Designing a minibinder against a VapC family toxin

The target is a type II toxin-antitoxin system VapC family toxin from Chloroflexota, possibly a single domain of it.

Target sequence: MSINWSKSVIKDKSIFVLDSYALLAFLENETGSQRVHELLDLAKIGKIQVSMSIVNLGEVLYITERERGLPITQKVLALIEELPITIEEATRDLVFGAAHIKARHAVSYADAFAAAQSILQKAILITGDTEFKSIEKEITIEWI

Starting binder sequence: MKEATYYEELFEKHLEDGDSIFALQVLYNFMTKFGDDKDSETAEEIFDRFLKKLIKYFRREKR

In silico complex, binder last:
Amino acid sequence: MSINWSKSVIKDKSIFVLDSYALLAFLENETGSQRVHELLDLAKIGKIQVSMSIVNLGEVLYITERERGLPITQKVLALIEELPITIEEATRDLVFGAAHIKARHAVSYADAFAAAQSILQKAILITGDTEFKSIEKEITIEWI
Amino acid sequence: MKEATYYEELFEKHLEDGDSIFALQVLYNFMTKFGDDKDSETAEEIFDRFLKKLIKYFRREKR
């Protein structure tokens, strides 16, 4: 397996992972919204990278549909797609990493994806969901 | 819709100031407050107009 030199160079740039809690806090202007906004502004100008697993985006979508219906959800998705957030696909490595976390910790499967994503990218997870306290030894969390 | 006019003015101000992330948040809040109103035809027209303007703004930033 070849060493990926380009990944090593890119890691000088900080990467932040949002879970569904963090994105919803921003959209709804709840506690922690200002911090997520600051990260999005920095991502917009290329200073940092903000990522989100597609599984956690799906979580935002089904929560929104349940609360507000499908037509509003389609418009919300259109807004999210304009945000400077890299939506990360559910690769085999991500799925296997999430399964490994879920097997060892009492977190939801969706939360396991957020944690696995942060591990894979050596990123800081942005969340206010206290469920993540059980895995705080394995990941770096910035609490909002 | 006096409150809708407030959101429109706030959206335009933020976009003019280059605060596109704030402008997006304003549009989200407008939609979630007014989007399922029985008179939502006007709200939908406002949302679509603002969304088009926001998308055009983000495309200019990425170029």

All structures and all effects on binding described here are computer predictions, not measurements.

1. M31K scores far below the starting design, our first parent. Met31, on the binder's second helix, lies against the target's Ile72, Lys75 and Val76, and with lysine in its place the binder has no reliable placement on the target. The likely trouble is a positive charge brought up against two hydrophobic side chains and another lysine, although without a trustworthy structure that remains an inference.

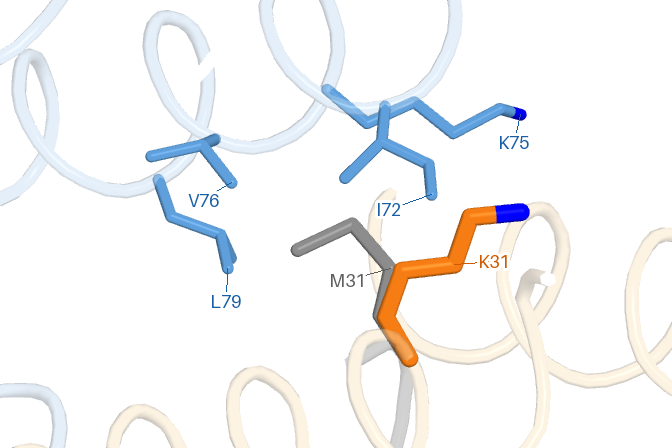
M31K, with the old side chain in gray, the new one in orange, and target residues Ile72, Lys75, Val76 and Leu79 in blue. Here and below, any dashes link polar atoms that lie close in one sampled model; the text follows the consensus of the predictions, so the two can differ.

2. With I21L, the mutant scores about level with the parent. Ile21, on helix 2, touches the target's Phe26, His37, Leu40 and Pro84. Leucine keeps the first three and exchanges Pro84 for Asp41, while the binder's Gln25 loses contact with the target's Asn29. This looks like an even trade between side chains of the same size, and the parent is unchanged.

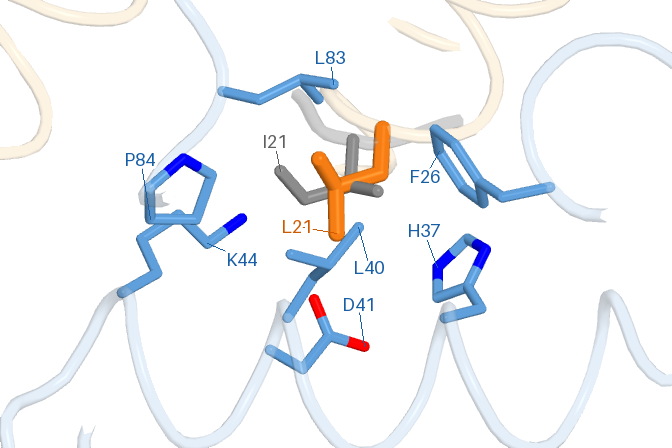
I21L among target residues Phe26, His37, Leu40, Asp41 and Pro84.

3. D37G scores above the parent. Position 37 is in the binder's loop between helices 2 and 3, and neither aspartate nor glycine makes a lasting contact with the target. Elsewhere, Met31 comes away from the target's Ile72, and the binder's Glu44 loses its salt bridge to Lys75, so the contacts do not explain the gain. Glycine may let the loop turn more easily, or removing the charge may help. This mutant becomes the parent.

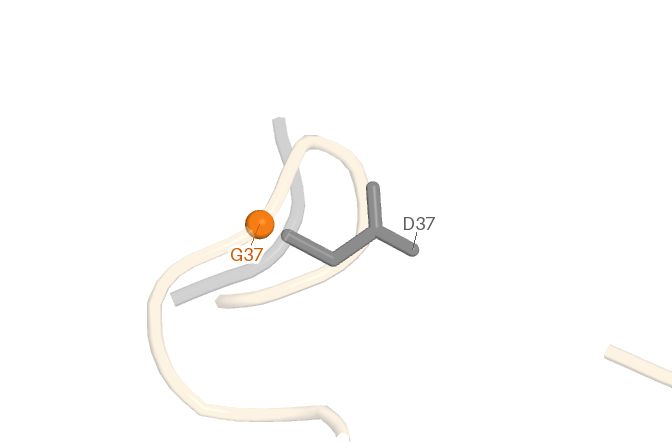
D37G, with no target residue near enough to be drawn.

4. The F22S mutant scores much the same as its parent. Phe22, on helix 2, rests against the target's His37, which serine only grazes. The binder's Asp19 also comes near the like-charged Asp41 of the target, and Gln25 loses the target's Asn29. Since a whole aromatic ring goes at no evident cost, its contact is probably peripheral. The substitution is not kept.

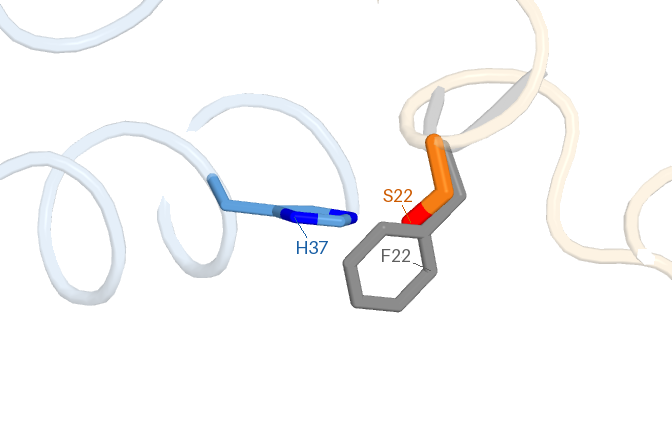
F22S beside the target's His37.

5. D36E also scores on a par with the parent. Asp36, in the binder's loop, leans on the target's Ile72, and glutamate does likewise. With the same charge and the same partner, the extra methylene seems to offer nothing, and Asp36 stays.

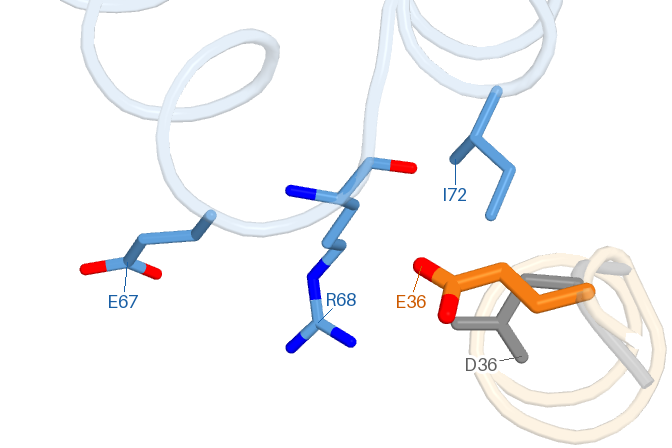
D36E with target residues Glu67, Arg68 and Ile72.

6. I21A scores below the parent. Alanine still touches the target's Phe26 and His37, but no longer reaches Leu40 or Pro84. Two other packing contacts also go, from the binder's Gln25 to the target's Asn29 and from its Glu61 to the target's Lys44. Given that leucine is tolerated here, a methyl group is probably too small to cover this largely hydrophobic patch.

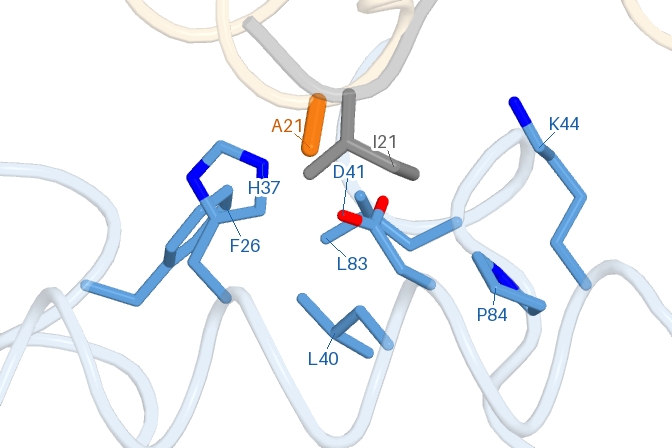
I21A with the target's Phe26, His37, Leu40, Lys44 and Pro84.

7. For L27F, the score falls far below the parent's. The binder's Leu27, on helix 2, sits against the target's Leu79, and so does phenylalanine. The differences lie elsewhere: Met31 gains the target's Val76, but along binder helix 3, Phe47, Ile55 and Glu61 lose their packing against Leu79, Glu82 and Lys44, respectively. That pattern suggests the larger ring finds room only by displacing helix 3, so a substitution can keep its own contact while spoiling others.

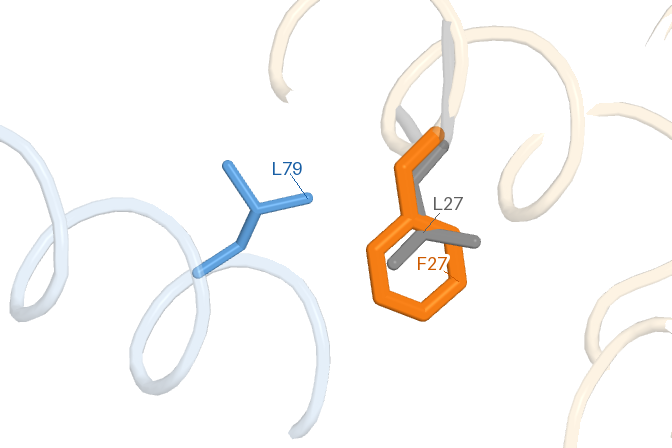
L27F next to the target's Leu79.

8. G35S scores below the parent. Gly35, in the binder's loop, only brushes the target's Ile72, whereas serine settles against it and the neighbouring Asp36 loses that contact. Met31 picks up the target's Ile72 and Val76, and the binder's Asn29 forms a hydrogen bond to the backbone of the target's Leu27. These added contacts do not account for the drop. Perhaps the loop prefers a backbone shape that comes more easily to glycine.

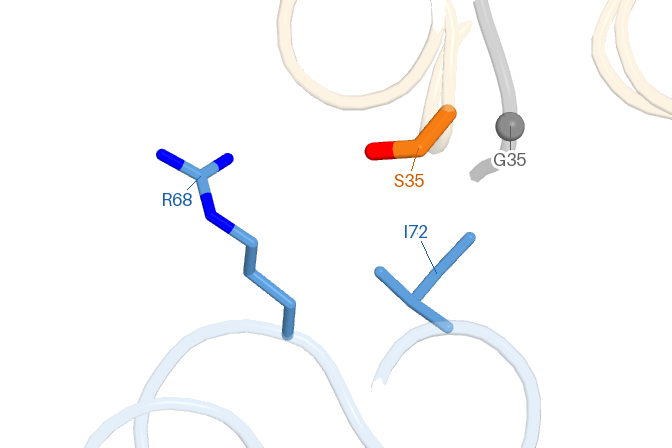
G35S near target residues Arg68 and Ile72.

9. I21L, now made on the parent carrying D37G, scores above that parent. As before, leucine holds the target's Phe26, His37 and Leu40 and swaps Pro84 for Asp41, while Gln25 lets go of the target's Asn29. The contact changes match those of mutant 2, so they cannot explain the different outcome. The altered loop may matter, or the difference may reflect variation between predictions. Leu21 is carried forward with Gly37.

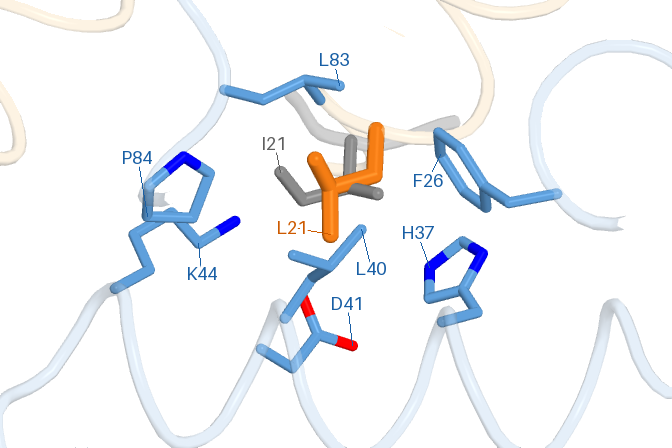
I21L surrounded by the target's Phe26, His37, Leu40, Asp41 and Pro84.

10. Y28M scores far below the new parent. Tyr28, on binder helix 2, lies against the target's Leu27, Glu28, Val76 and Leu79 and forms a hydrogen bond with Glu28. Methionine retains the hydrophobic partners but loses Glu28 altogether. The target's Ile72 also exchanges the binder's Asp36 for Met31, and its Lys44 loses Phe58. Hydrophobicity alone appears insufficient at a site where tyrosine can offer both a broad, rigid ring and a polar hydroxyl.

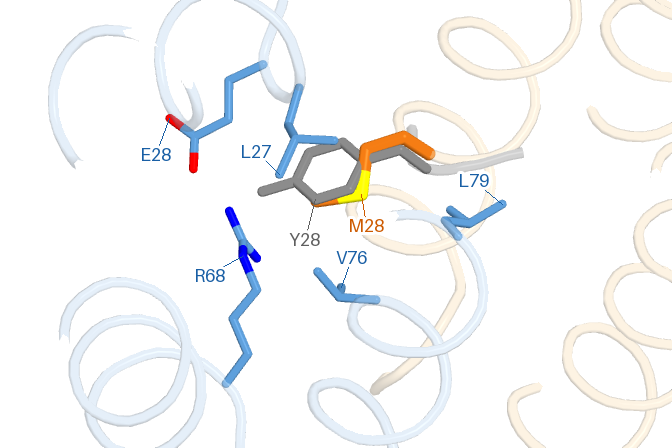
Y28M with target residues Leu27, Glu28, Arg68, Val76 and Leu79.

11. F22V leaves the score essentially unchanged. Valine makes only glancing contact with the target's His37, where the phenylalanine ring rests in the parent. A small polar residue and a small hydrophobic one have now given the same result, which strengthens the case that binder position 22 contributes little. Phe22 remains.

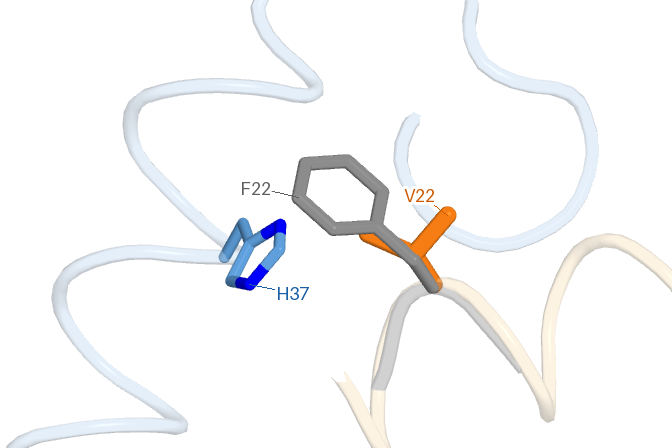
F22V alongside the target's His37.

12. The R59K mutant scores even with the parent. Neither arginine nor lysine at this position on binder helix 3 engages the target consistently, and the positive charge is conserved, so there is little reason to expect a difference. Arg59 is retained.

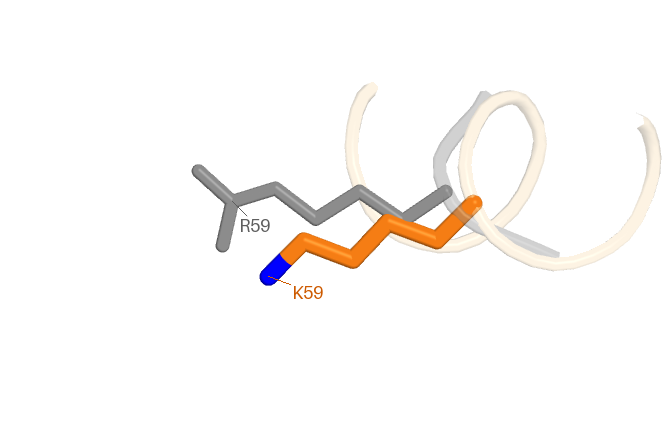
R59K, with no target residue within drawing range.

13. With T32R, the design scores below the parent. Thr32, toward the end of binder helix 2, touches the target's Arg68. The new arginine instead lies against the target's Glu28, with its charge close to that of Arg68. The binder's Asp36 gains a salt bridge to Arg68, but repulsion between the two arginines, or the added bulk, plausibly outweighs it.

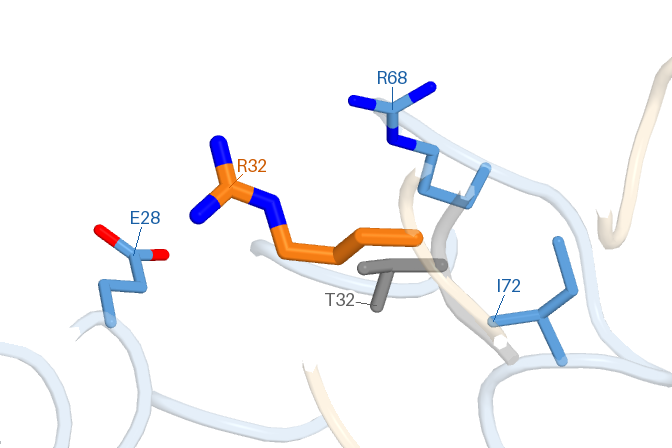
T32R among the target's Glu28, Arg68 and Ile72.

14. K62R scores about the same as the parent. This is the binder's next-to-last residue, at the end of helix 3, and neither side chain has a stable partner on the target. As at position 59, exchanging basic residues outside the contact surface seems immaterial, and the substitution is dropped.

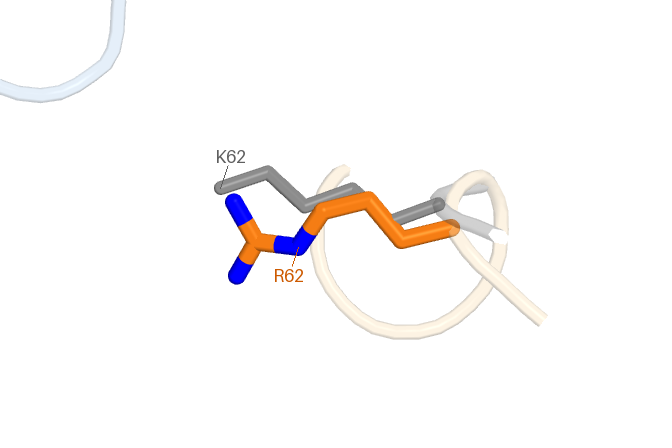
K62R, with no target residue close enough to appear.

15. L24F scores far below the parent. Leu24, on binder helix 2, nestles against the target's Leu79 and Leu83. Phenylalanine keeps both and adds the target's Phe26 and Leu27, so lost contacts are not the explanation. More likely the ring crowds a space that leucine already fills well. Touching more residues need not mean a better fit.

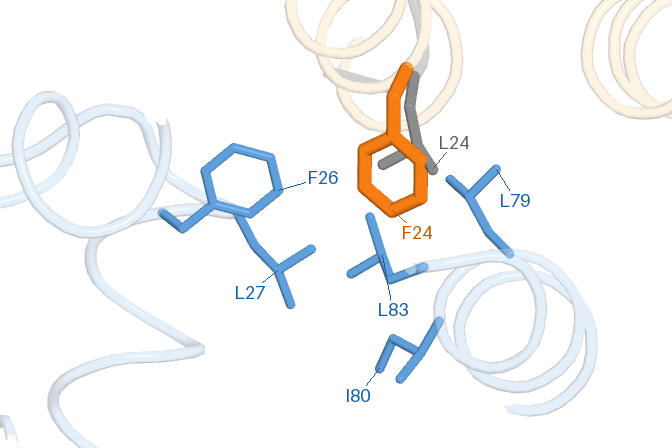
L24F with target residues Phe26, Leu27, Leu79, Ile80 and Leu83.

16. F47L, too, scores far below the parent. From binder helix 3, Phe47 spans the target's Lys75 and Leu79, while leucine reaches only Lys75. The surrounding packing shifts as well: the binder's Tyr28 loses Leu79, Asp36 loses Ile72, and Glu44 loses Lys75. Met31 gains Ile72 and Leu79, and the backbone of Thr32 forms a hydrogen bond with the target's Arg68, without making up the difference. Here the ring's reach seems necessary, both to cover Leu79 and to keep its neighbours seated.

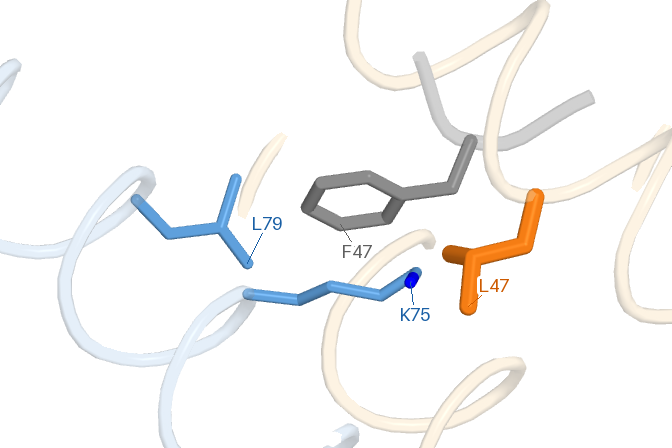
F47L beside the target's Lys75 and Leu79.

17. The Y28R mutant scores far below the parent. No dependable bound arrangement is predicted, so there are no new contacts to interpret. Arginine might in principle pair with the target's Glu28, but tyrosine's other partners there, Leu27, Val76 and Leu79, are hydrophobic and would be poor company for a charge. Together with Y28M, this suggests that the site needs nonpolar packing and a hydrogen bond at once.

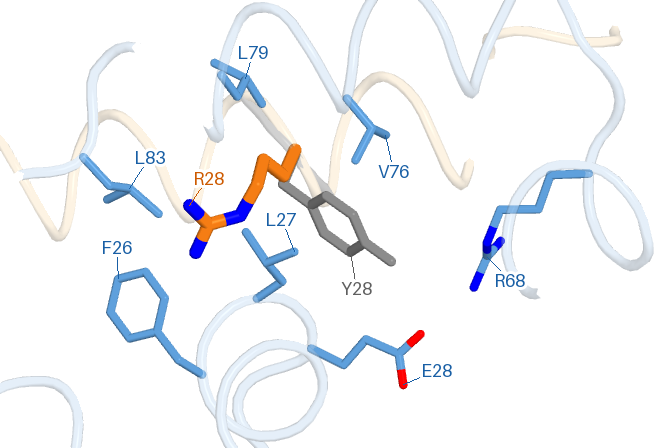
Y28R laid onto the parent's pose, with the target's Leu27, Glu28, Arg68, Val76 and Leu79.

18. F47K scores below the parent. Lysine hardly reaches the target's Lys75 and misses Leu79. As with leucine, the binder's Tyr28, Asp36 and Glu44 lose their packing against Leu79, Ile72 and Lys75. Met31 gains Leu79, and hydrogen bonds appear between the Thr32 backbone and the target's Arg68, and between the binder's Asn29 and the backbone of the target's Leu27. Loss of the ring is the probable common cause at position 47, though the contacts do not clearly show why lysine costs less than leucine.

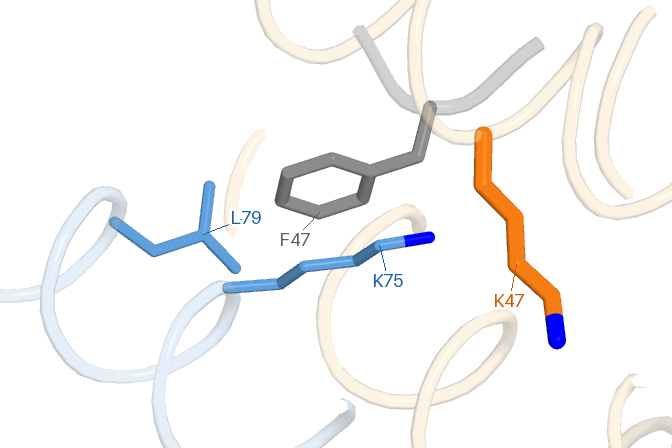
F47K with target residues Lys75 and Leu79.

19. M31I scores above the parent. Met31 by now rests only on the target's Lys75, and isoleucine does the same, while the binder's Tyr28 loses its contact with Leu79. Nothing in those contacts explains an improvement. A compact, less flexible hydrophobic side chain may sit better along the aliphatic part of Lys75, a reading that also fits the result with M31K. The substitution is kept.

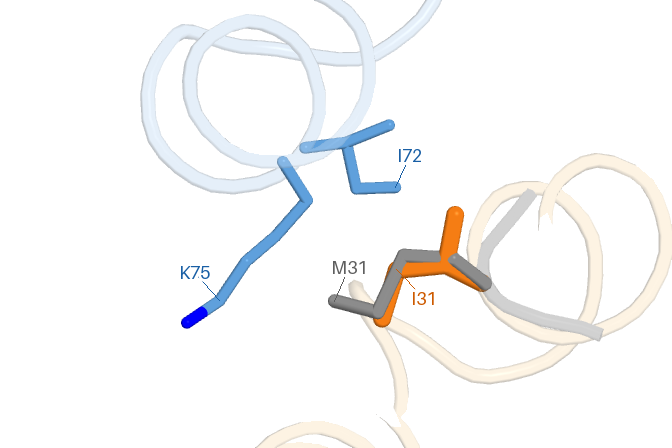
M31I next to the target's Ile72 and Lys75.

The best design overall is mutant 19, which carries I21L, M31I and D37G. It scores far above the starting design, and its interface is predicted with confidence.

Final binder sequence: MKEATYYEELFEKHLEDGDSLFALQVLYNFITKFGDGKDSETAEEIFDRFLKKLIKYFRREKR

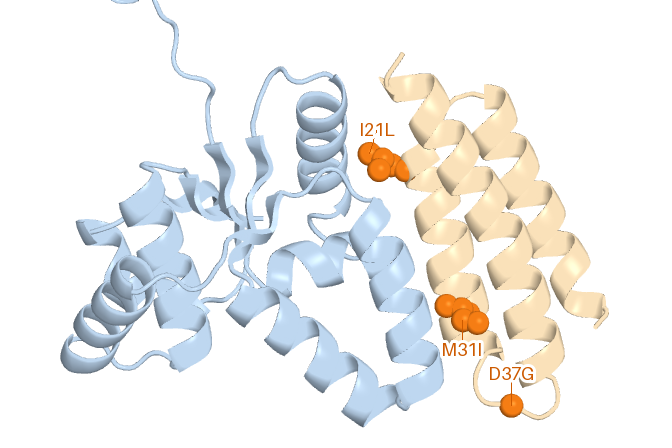
The final complex, with the target in pale blue, the binder in pale orange, and the substitutions I21L, M31I and D37G as orange spheres.

For this target, the predictions favor a closely fitted hydrophobic face on binder helix 2, supported by helix 3. Position 21 wants an aliphatic side chain large enough to cover the target's Phe26, His37 and Leu40, with leucine matching or bettering isoleucine. Positions 24 and 27 prefer leucine against the target's Leu79. Position 28 favors tyrosine, which combines packing with a hydrogen bond to the target's Glu28. Beside the target's Lys75, position 31 does best with isoleucine, and position 47 with a phenylalanine that also reaches Leu79. In the loop, glycine is preferred at 35 and 37, for reasons the contacts leave open.

Around this core, the modelled interface keeps hydrogen bonds from the binder's Ser20 to Lys44 and from its Gln25 to Ser33 and the Phe26 backbone, along with salt bridges from its Asp48 to Lys75 and its Glu61 to Lys44, though no mutant tests these directly. The substitutions tried at binder positions 22, 36, 59 and 62 make little difference. The predictions argue against phenylalanine at 24 or 27, shrinking 21 to alanine, removing the rings at 28 or 47, and placing positive charge at 28, 31, 32 or 47, near the target's hydrophobic patch and its Arg68 and Lys75.